The starting design is an 85-residue helical minibinder that lays its second and third helices against the strands and loops of a cyclophilin-like fold protein from Yaniella sp.

Target sequence: MTVSIVHFTTDTTRVEVTMSENNAATQDFLSKLPMTVTFEDFHGKEKIAFPDERIDATGAPGMAAEIGDFFCYAPWGNFGFFYEPLAFSDDNIRMGRTDNIEGVQALDGQRVRISRAD

Starting design: MSEKEREIERKFEKLEKIIERAKEHFEDDEQVVYQLEKLLWPQRKKEPSEEEFERLAENFKKIIRKNMEDEELAEEFVEEVEELS

Predicted complex (target, then binder):
Amino acid sequence: MTVSIVHFTTDTTRVEVTMSENNAATQDFLSKLPMTVTFEDFHGKEKIAFPDERIDATGAPGMAAEIGDFFCYAPWGNFGFFYEPLAFSDDNIRMGRTDNIEGVQALDGQRVRISRAD
Amino acid sequence: MSEKEREIERKFEKLEKIIERAKEHFEDDEQVVYQLEKLLWPQRKKEPSEEEFERLAENFKKIIRKNMEDEELAEEFVEEVEELS
């Protein structure tokens, strides 16, 4: 298991994400930490954020989404979490996952500090 | 606002309308409609640029080529997009 742990932290919540995937998007995302972003809801199906510097997902494989997946959306180089399964798409790049769905929901509308766990 | 910035905004408006028309051809394909809606979702920055226009255009053409069964109609959409450049 690839073991980089990333914390998504607000004043009230900390979500732990296991960065299990070894692909170009994951490597680029990690290289740009720490960062602070604001999360918003997309259709009740995704919790998404847009970083100041887009993630370069060139060459990374697509996926079929599962609940709790932490992903990059290749066209815009942003990232987020899935609340629902989705069929395979070349544009969705898995980077990791979390079991803490309640914590992800609490990120909505929040400024979130994203950093590697020590 | 400069002439270049106004031109980019007009091109985005035209491309958005092309994409909205294309969505009508996928009424029963929720996955493709969802993909197009994700692509159209405004970026937080909301500052149009030639780079962002090209990203939208290229990714839209990819979705059309992959998913639109009617090859002639697909090519018509692709040509409309390419005429914006």
């Amino acid at each position: 298991m690839t073991v980089s742990i990333v914390h998504f932290t607000t004043d009230t919540t900390r979500v732990e994400v296991t960065m299990s995937e070894n692909n170009a998007a994951t490597q680029d995302f990690l290289s740009k930490l720490p960062m602070t972003v604001t999360f918003e809801d997309f259709h009740g199906k995704e919790k998404i954020a847009f970083p100041d510097e887009r993630i370069d997902a060139t060459g990374a494989p697509g996926m079929a989404a599962e609940i709790g997946d932490f992903f990059c959306y290749a066209p815009w180089g942003n990232f987020g979490f899935f609340y629902e399964p989705l069929a395979f798409s070349d544009d969705n790049i898995r980077m990791g996952r979390t079991d803490n769905i309640e914590g992800v929901q609490a990120l909505d509308g929040q400024r979130v500090r994203i950093s590697r766990a020590d | 606002m400069s002439e270049k910035e106004r031109e980019i905004e007009r091109k985005f408006e035209k491309l958005e309308k092309i994409i909205e028309r294309a969505k009508e051809h996928f009424e029963d394909d929720e996955q493709v409609v969802y993909q197009l809606e994700k692509l159209l979702w405004p970026q937080r920055k909301k500052e149009p640029s030639e780079e962002e226009f090209e990203r939208l255009a290229e990714n839209f053409k990819k979705i059309i080529r992959k998913n639109m069964e009617d090859e002639e109609l697909a090519e018509e959409f692709v040509e409309e997009v390419e005429e914006l450049s």

None of these binders has been made or assayed, and all structures and binding effects are computed.

From helix 2, the binder's Tyr34, Lys38 and Trp41 surround the target's Phe42, while Leu39 meets the target's Tyr73, Pro75 and Trp76. Helix 3 covers the same proline and tryptophan, and its Lys62 and Lys66 pair with the target's Asp91 and Asp90. Each design below is made from the current lead, initially this starting design, and compared with it.

With Q31W/E52Y in place, the target is predicted to be engaged far more weakly than by the current lead. In the lead, Gln31 rests against the target's Ala87, and Glu52 forms a salt bridge with the target's Arg54 beside Trp76. Both substitutions add aromatic bulk and one removes a charge, but the variant cannot be placed reliably, so the cause is unresolved.

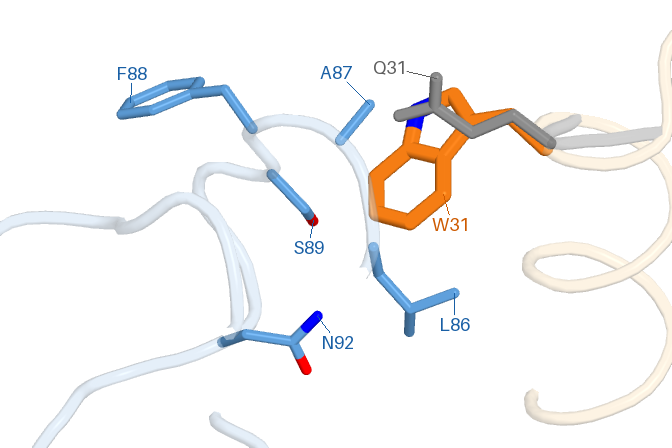
Q31W near the target's Leu86, Ala87 and Phe88, with the variant laid onto the earlier pose, the old side chain gray, the new one orange and target residues blue. Dashes in these pictures mark polar contacts in a single prediction; the text goes by what most predictions agree on, which may be fewer bonds.

The K38F/R44H variant is predicted to bind much worse. The binder's Lys38 lies along the target's Phe42 and Tyr73, pairs with Glu46 and hydrogen-bonds to Asn92, while its Arg44 pairs with the target's Glu40. No dependable pose emerges, possibly because neither phenylalanine nor a mostly neutral histidine can sustain those salt bridges.

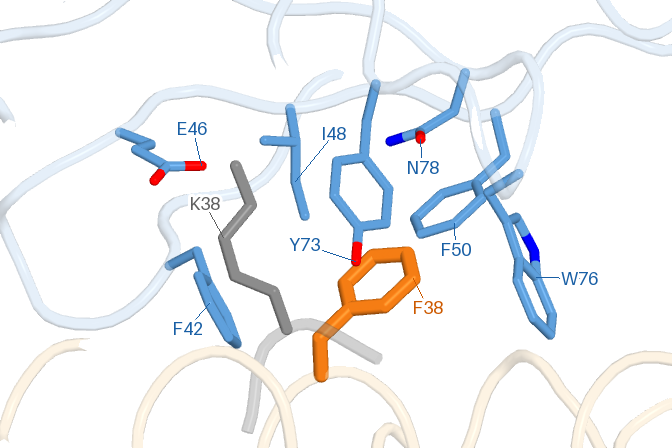
K38F among the target's Phe42, Glu46 and Tyr73.

Y34R/R55Y appears in the model to impair binding severely, leaving the binder's position uncertain. Its Tyr34 ordinarily contacts the target's Phe42, His43, Lys45 and Leu86 and hydrogen-bonds to Glu46, a combination that a flexible arginine may struggle to reproduce. The binder's Arg55 also gives way to a side chain that may not reproduce its hydrogen bond to the backbone of the target's Pro75.

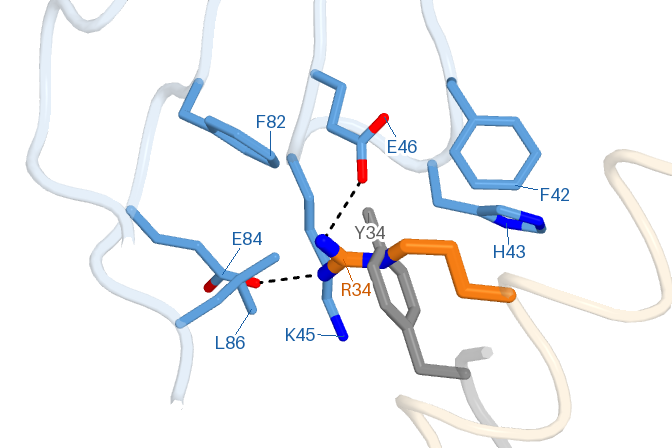
Y34R beside the target's Phe42, Lys45, Glu46 and Leu86.

Within the binder, the Y34I/R55L change sharply decreases predicted affinity. Ile34 still touches the target's Phe42 and Lys45 but not His43, Glu46 or Leu86, and Leu55 keeps only the target's Trp76. The binder's Lys38 and Leu39 also lose hydrogen bonds, to the target's Asn92 and Tyr73 respectively. A new salt bridge from the binder's Glu30 to the target's Lys45 does not compensate, and the result suggests that hydrophobicity alone is insufficient at one or both substituted positions.

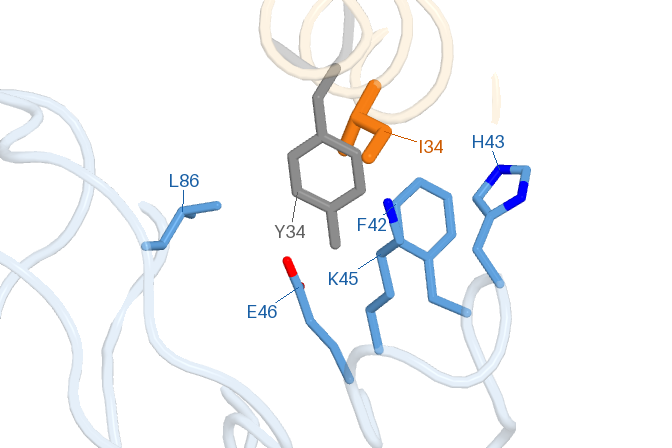
Y34I with the target's Phe42, His43, Lys45, Glu46 and Leu86.

For R44M/R55E, predicted binding deteriorates greatly relative to the current lead. The binder's Arg55 sits close to the target's Arg54, so glutamate might seem a natural way to turn repulsion into attraction. However, it cannot donate the hydrogen bond to the target's Pro75, and Met44 cannot form a salt bridge with the target's Glu40. Without a settled pose, either loss remains a candidate.

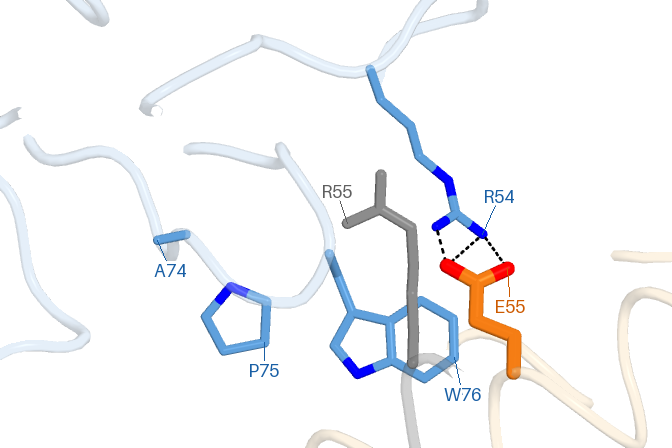
R55E near the target's Arg54, Pro75 and Trp76.

Set against the current lead, K45N/R55S is far inferior in predicted binding, and its placement is unreliable. The binder's Lys45 has no consistent contact in the lead, so suspicion falls on position 55, where serine is probably too short to span the target's Arg54, Pro75 and Trp76. An indirect effect of Asn45 cannot be excluded.

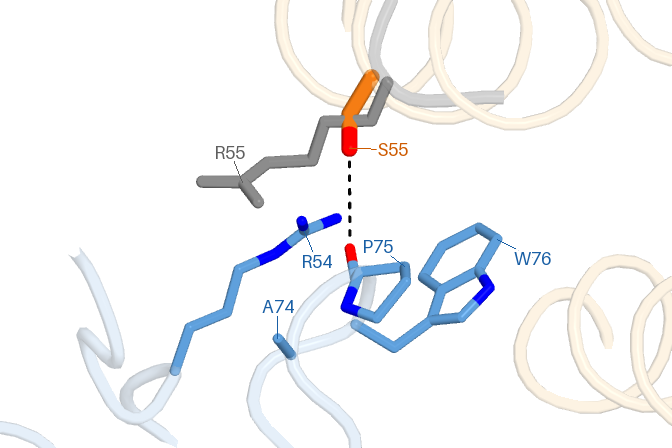
R55S with the target's Arg54, Ala74, Pro75 and Trp76.

With Y34D/E37Q in place, modelled engagement is much poorer than in the current lead, and no clear binding mode is found. The binder's Glu37 only grazes the target's Phe42 and His43, making the loss of Tyr34 the likelier cause. Aspartate removes the ring and would bring a negative charge toward the target's Glu46.

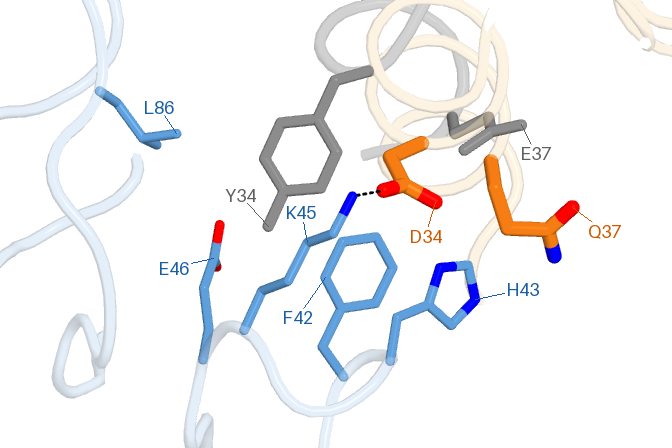
Y34D/E37Q beside the target's Phe42, His43 and Glu46.

The Y34G/N59S variant is predicted to bind worse. Gly34 makes no lasting contact, and Ser59 trades the asparagine's contact with the target's Pro75 for a hydrogen bond to Asp91. The binder's Leu39 and Arg55 stop packing against the target's Trp76, and its Lys66 no longer pairs with the target's Asp90. The contacts do not explain why removing the whole side chain at 34 accompanies a milder decline than the preceding replacements there.

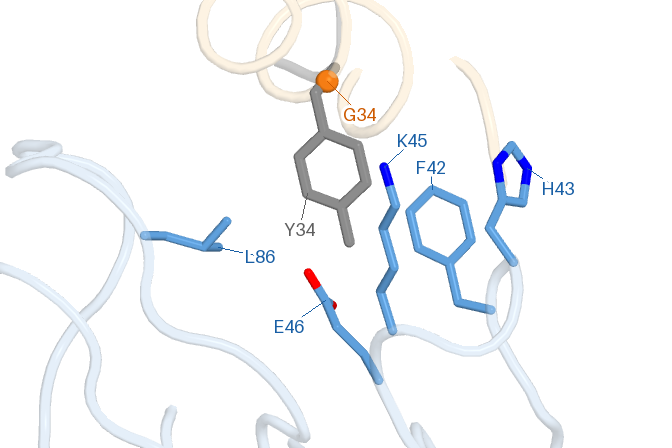
Y34G and the target's Phe42, Lys45, Glu46 and Leu86.

K38W/R44F appears to weaken computed binding drastically. As with K38F/R44H, the side chains that pair with the target's Glu46 and Glu40 are replaced together, and no trustworthy pose results. Aromatic neighbors on the target are evidently no guarantee that rings will serve, perhaps because these sites also call for positive charge.

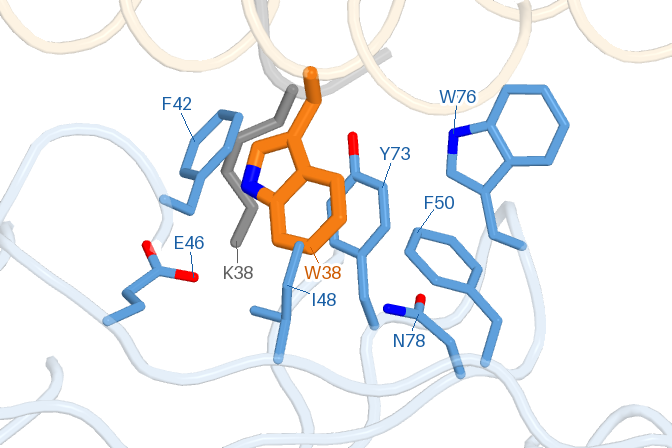
K38W among the target's Phe42, Glu46, Phe50 and Tyr73.

The Y34R/L39I change greatly lowers the binder's expected affinity and leaves its orientation undetermined. In the lead, Leu39 rests on the target's Pro75 and Trp76, and its backbone hydrogen-bonds to Tyr73 and Trp76. Isoleucine branches nearer the backbone and could disturb this fit, but Arg34 has already featured in a large decline and might suffice alone.

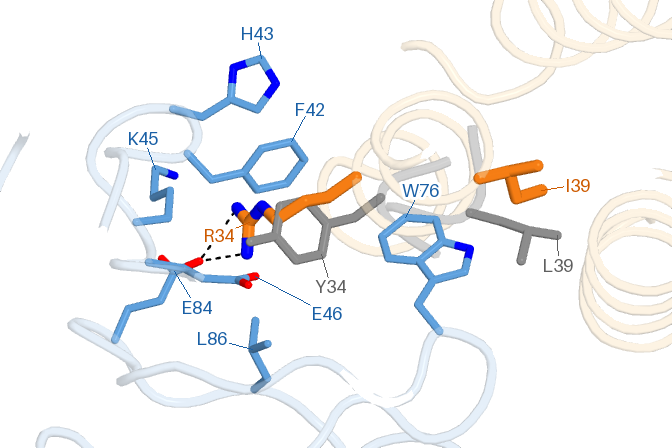
Y34R/L39I with the target's Phe42, Glu46, Trp76 and Leu86.

For W41L/R44L, predicted binding falls far below that of the current lead, with no firm placement. The binder's Trp41 spans the target's Phe42 and Phe50, a surface that leucine would cover less fully. Leu44 also forfeits the salt bridge to the target's Glu40, so the two effects cannot be separated.

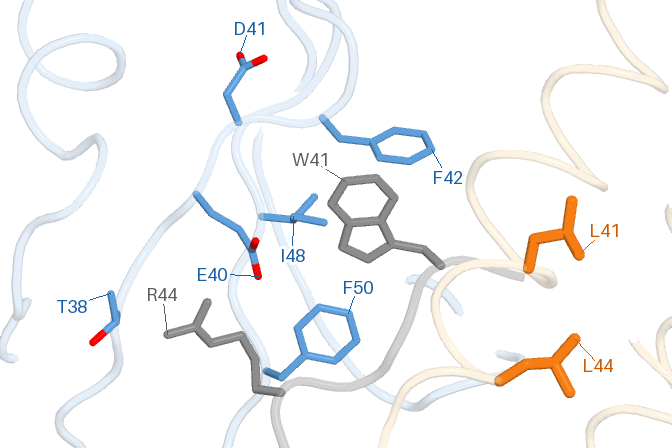
W41L/R44L near the target's Glu40, Phe42 and Phe50, with the variant laid onto the earlier pose.

When E52N/N59Q is compared with the current lead, its modelled binding is greatly inferior. Asn52 stays against the target's Trp76 and replaces the salt bridge to Arg54 with a hydrogen bond. Gln59 retains the target's Pro75 and adds a hydrogen bond to Asp91. Elsewhere, the binder's Lys45 gains a salt bridge to the target's Glu40, while its Leu39 and Lys66 lose their links to the target's Tyr73 and Asp90. These modest exchanges do not readily explain so large a decline.

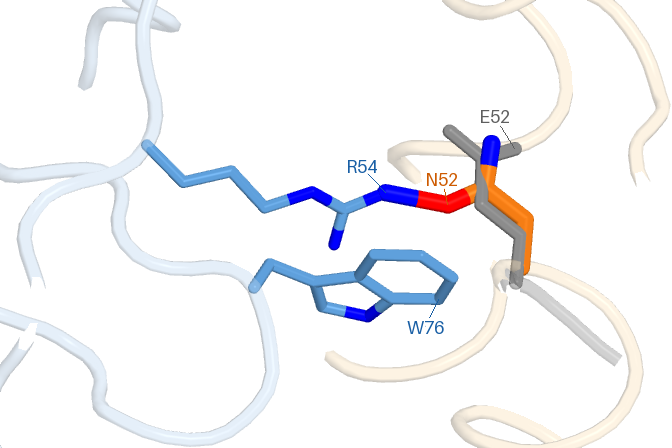
E52N beside the target's Arg54 and Trp76.

With L39R/E51Y in place, the target is expected to be held much less well, and the model settles on no pose. The binder's Glu51 has only marginal contact with the target's Arg54. The more plausible liability is Arg39, which puts a long, charged side chain where leucine meets the target's nonpolar Pro75 and Trp76.

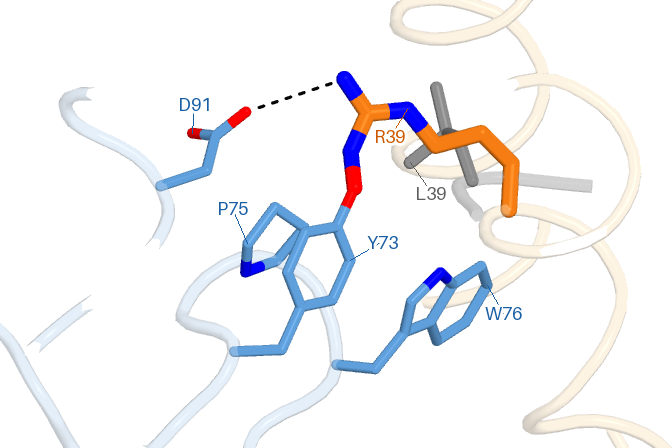
L39R near the target's Tyr73, Pro75, Trp76 and Asp91.

The Q43M/E52N variant is predicted to bind better, and it becomes the current lead. The binder's Gln43 scarcely reaches the target's Trp76, whereas Met43 lies against it, a good match of a flexible nonpolar side chain to an indole ring. Asn52 again hydrogen-bonds to the target's Arg54, and the binder's Lys45 again pairs with the target's Glu40. Because E52N occurs in both a decline and a gain, its partner seems to decide the outcome, although neither substitution is examined alone.

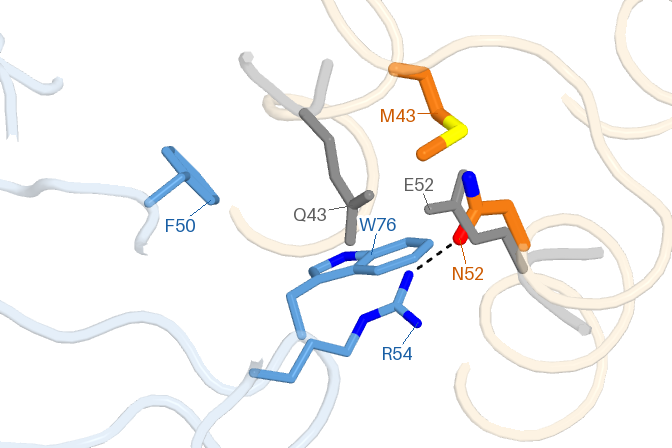
Q43M/E52N with the target's Phe50, Arg54 and Trp76.

Y34E/L39R, introduced into this new lead, appears to impair predicted binding heavily. Glu34 would face the target's Glu46 with a like charge in place of tyrosine's hydrogen bond, and Arg39 again puts a charge by the target's Pro75 and Trp76. The pose is too uncertain to confirm either explanation.

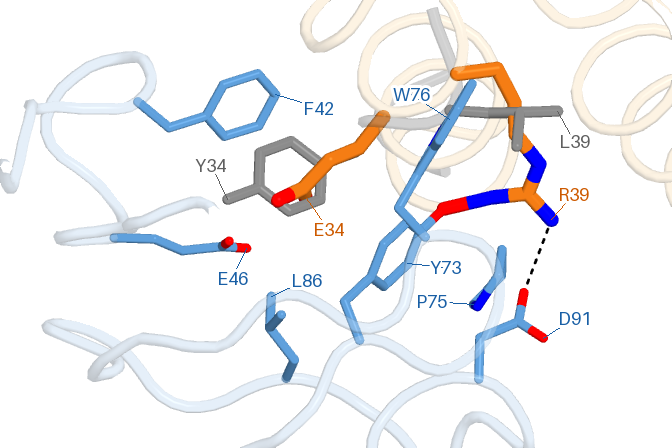
Y34E/L39R among the target's Phe42, Glu46, Pro75 and Trp76.

The L39V/K62H change strongly reduces the binder's computed affinity. Val39 loses leucine's contacts with the target's Pro75 and Trp76 and only brushes Tyr73, while His62 offers the target's Asp91 a hydrogen bond instead of a salt bridge. The binder's Met43 also leaves the target's Trp76. Although the binder's Glu37 and Trp41 gain contacts with the target's Phe42 and Ile48, these seem not to offset poorer coverage of the tryptophan and the lost ion pair.

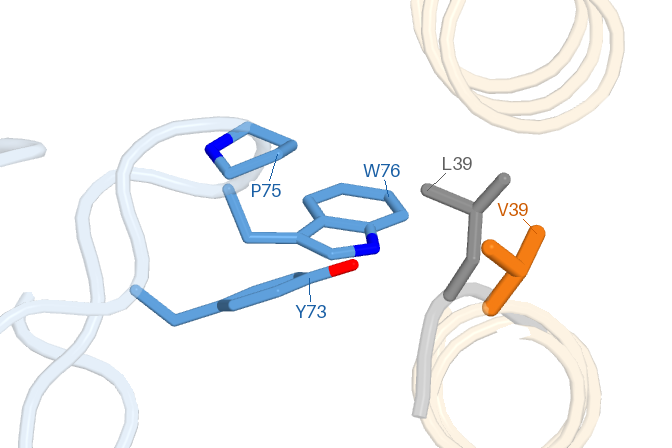
L39V beside the target's Tyr73, Pro75 and Trp76.

For P42I/N59H, predicted binding improves relative to the current lead, and both substitutions are kept. Ile42 retains proline's contacts with the target's Phe50 and Trp76 and extends to Tyr73, plausibly filling this aromatic patch better. His59 stays on the target's Pro75, adds contact with Tyr73, and hydrogen-bonds to both Tyr73 and Trp76. The binder's Leu39 loses its backbone hydrogen bonds to those same residues, so histidine may be taking over that role. The binder's Trp41 spreads onto the target's Glu40, Asp41 and Ile48, while its Lys38 releases the target's Asn92. The gain belongs to the pair of substitutions.

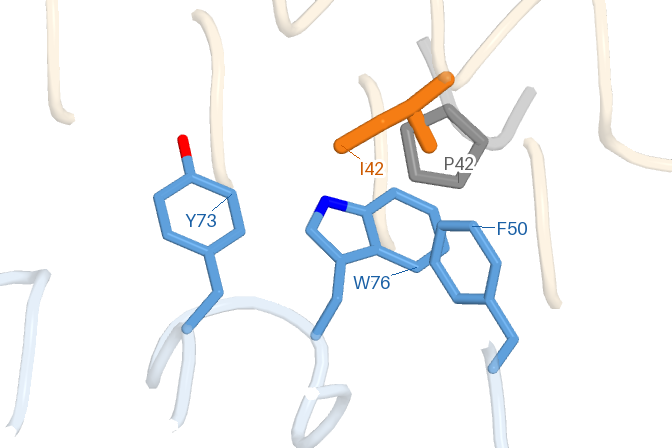
P42I among the target's Phe50, Tyr73 and Trp76.

The best design overall carries P42I/Q43M/E52N/N59H. It is predicted to bind far better than the starting design, with a confidently modelled interface. Met43 and Asn52 are no longer among its main contacts, and the binder's Glu51 now pairs with the target's Arg54.

Final design: MSEKEREIERKFEKLEKIIERAKEHFEDDEQVVYQLEKLLWIMRKKEPSEENFERLAEHFKKIIRKNMEDEELAEEFVEEVEELS

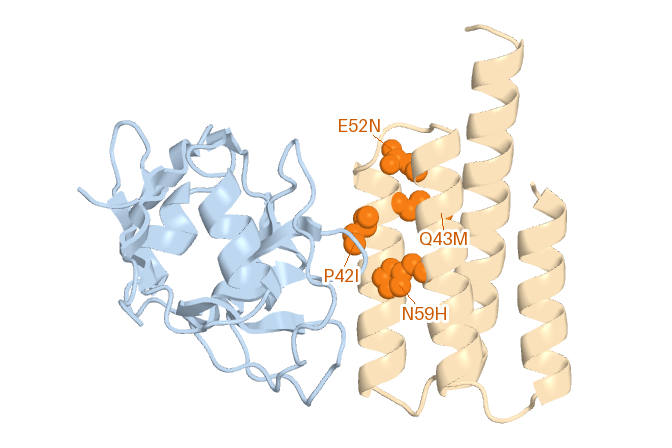
The whole final complex, with the target pale blue, the binder pale orange and the side chains that differ from the start as orange spheres.

The predictions favor a binder that covers two neighboring aromatic regions of this target. Around the target's Phe42, they favor tyrosine at binder position 34, lysine at 38 and tryptophan at 41, supplying broad nonpolar contact together with a hydrogen bond and a salt bridge to the target's Glu46. Around the target's Phe50, Tyr73, Pro75 and Trp76, they favor nonpolar isoleucine at 42 and leucine at 56, histidine's hydrogen-bonding ring at 59, and arginine at 55 despite the like charge nearby. At the edges, the binder's Lys45, Lys62 and Lys66 complement the target's Glu40, Asp91 and Asp90.

Since every substitution is made in a pair, the cautions are inferences. Predicted binding falls in every design that replaces the binder's Tyr34, Leu39, Arg44 or Arg55, puts a ring at 38, or places serine or glutamine at 59. The predictions instead favor keeping the established rings and charges while adding closely fitting contact around the target's Tyr73 and Trp76.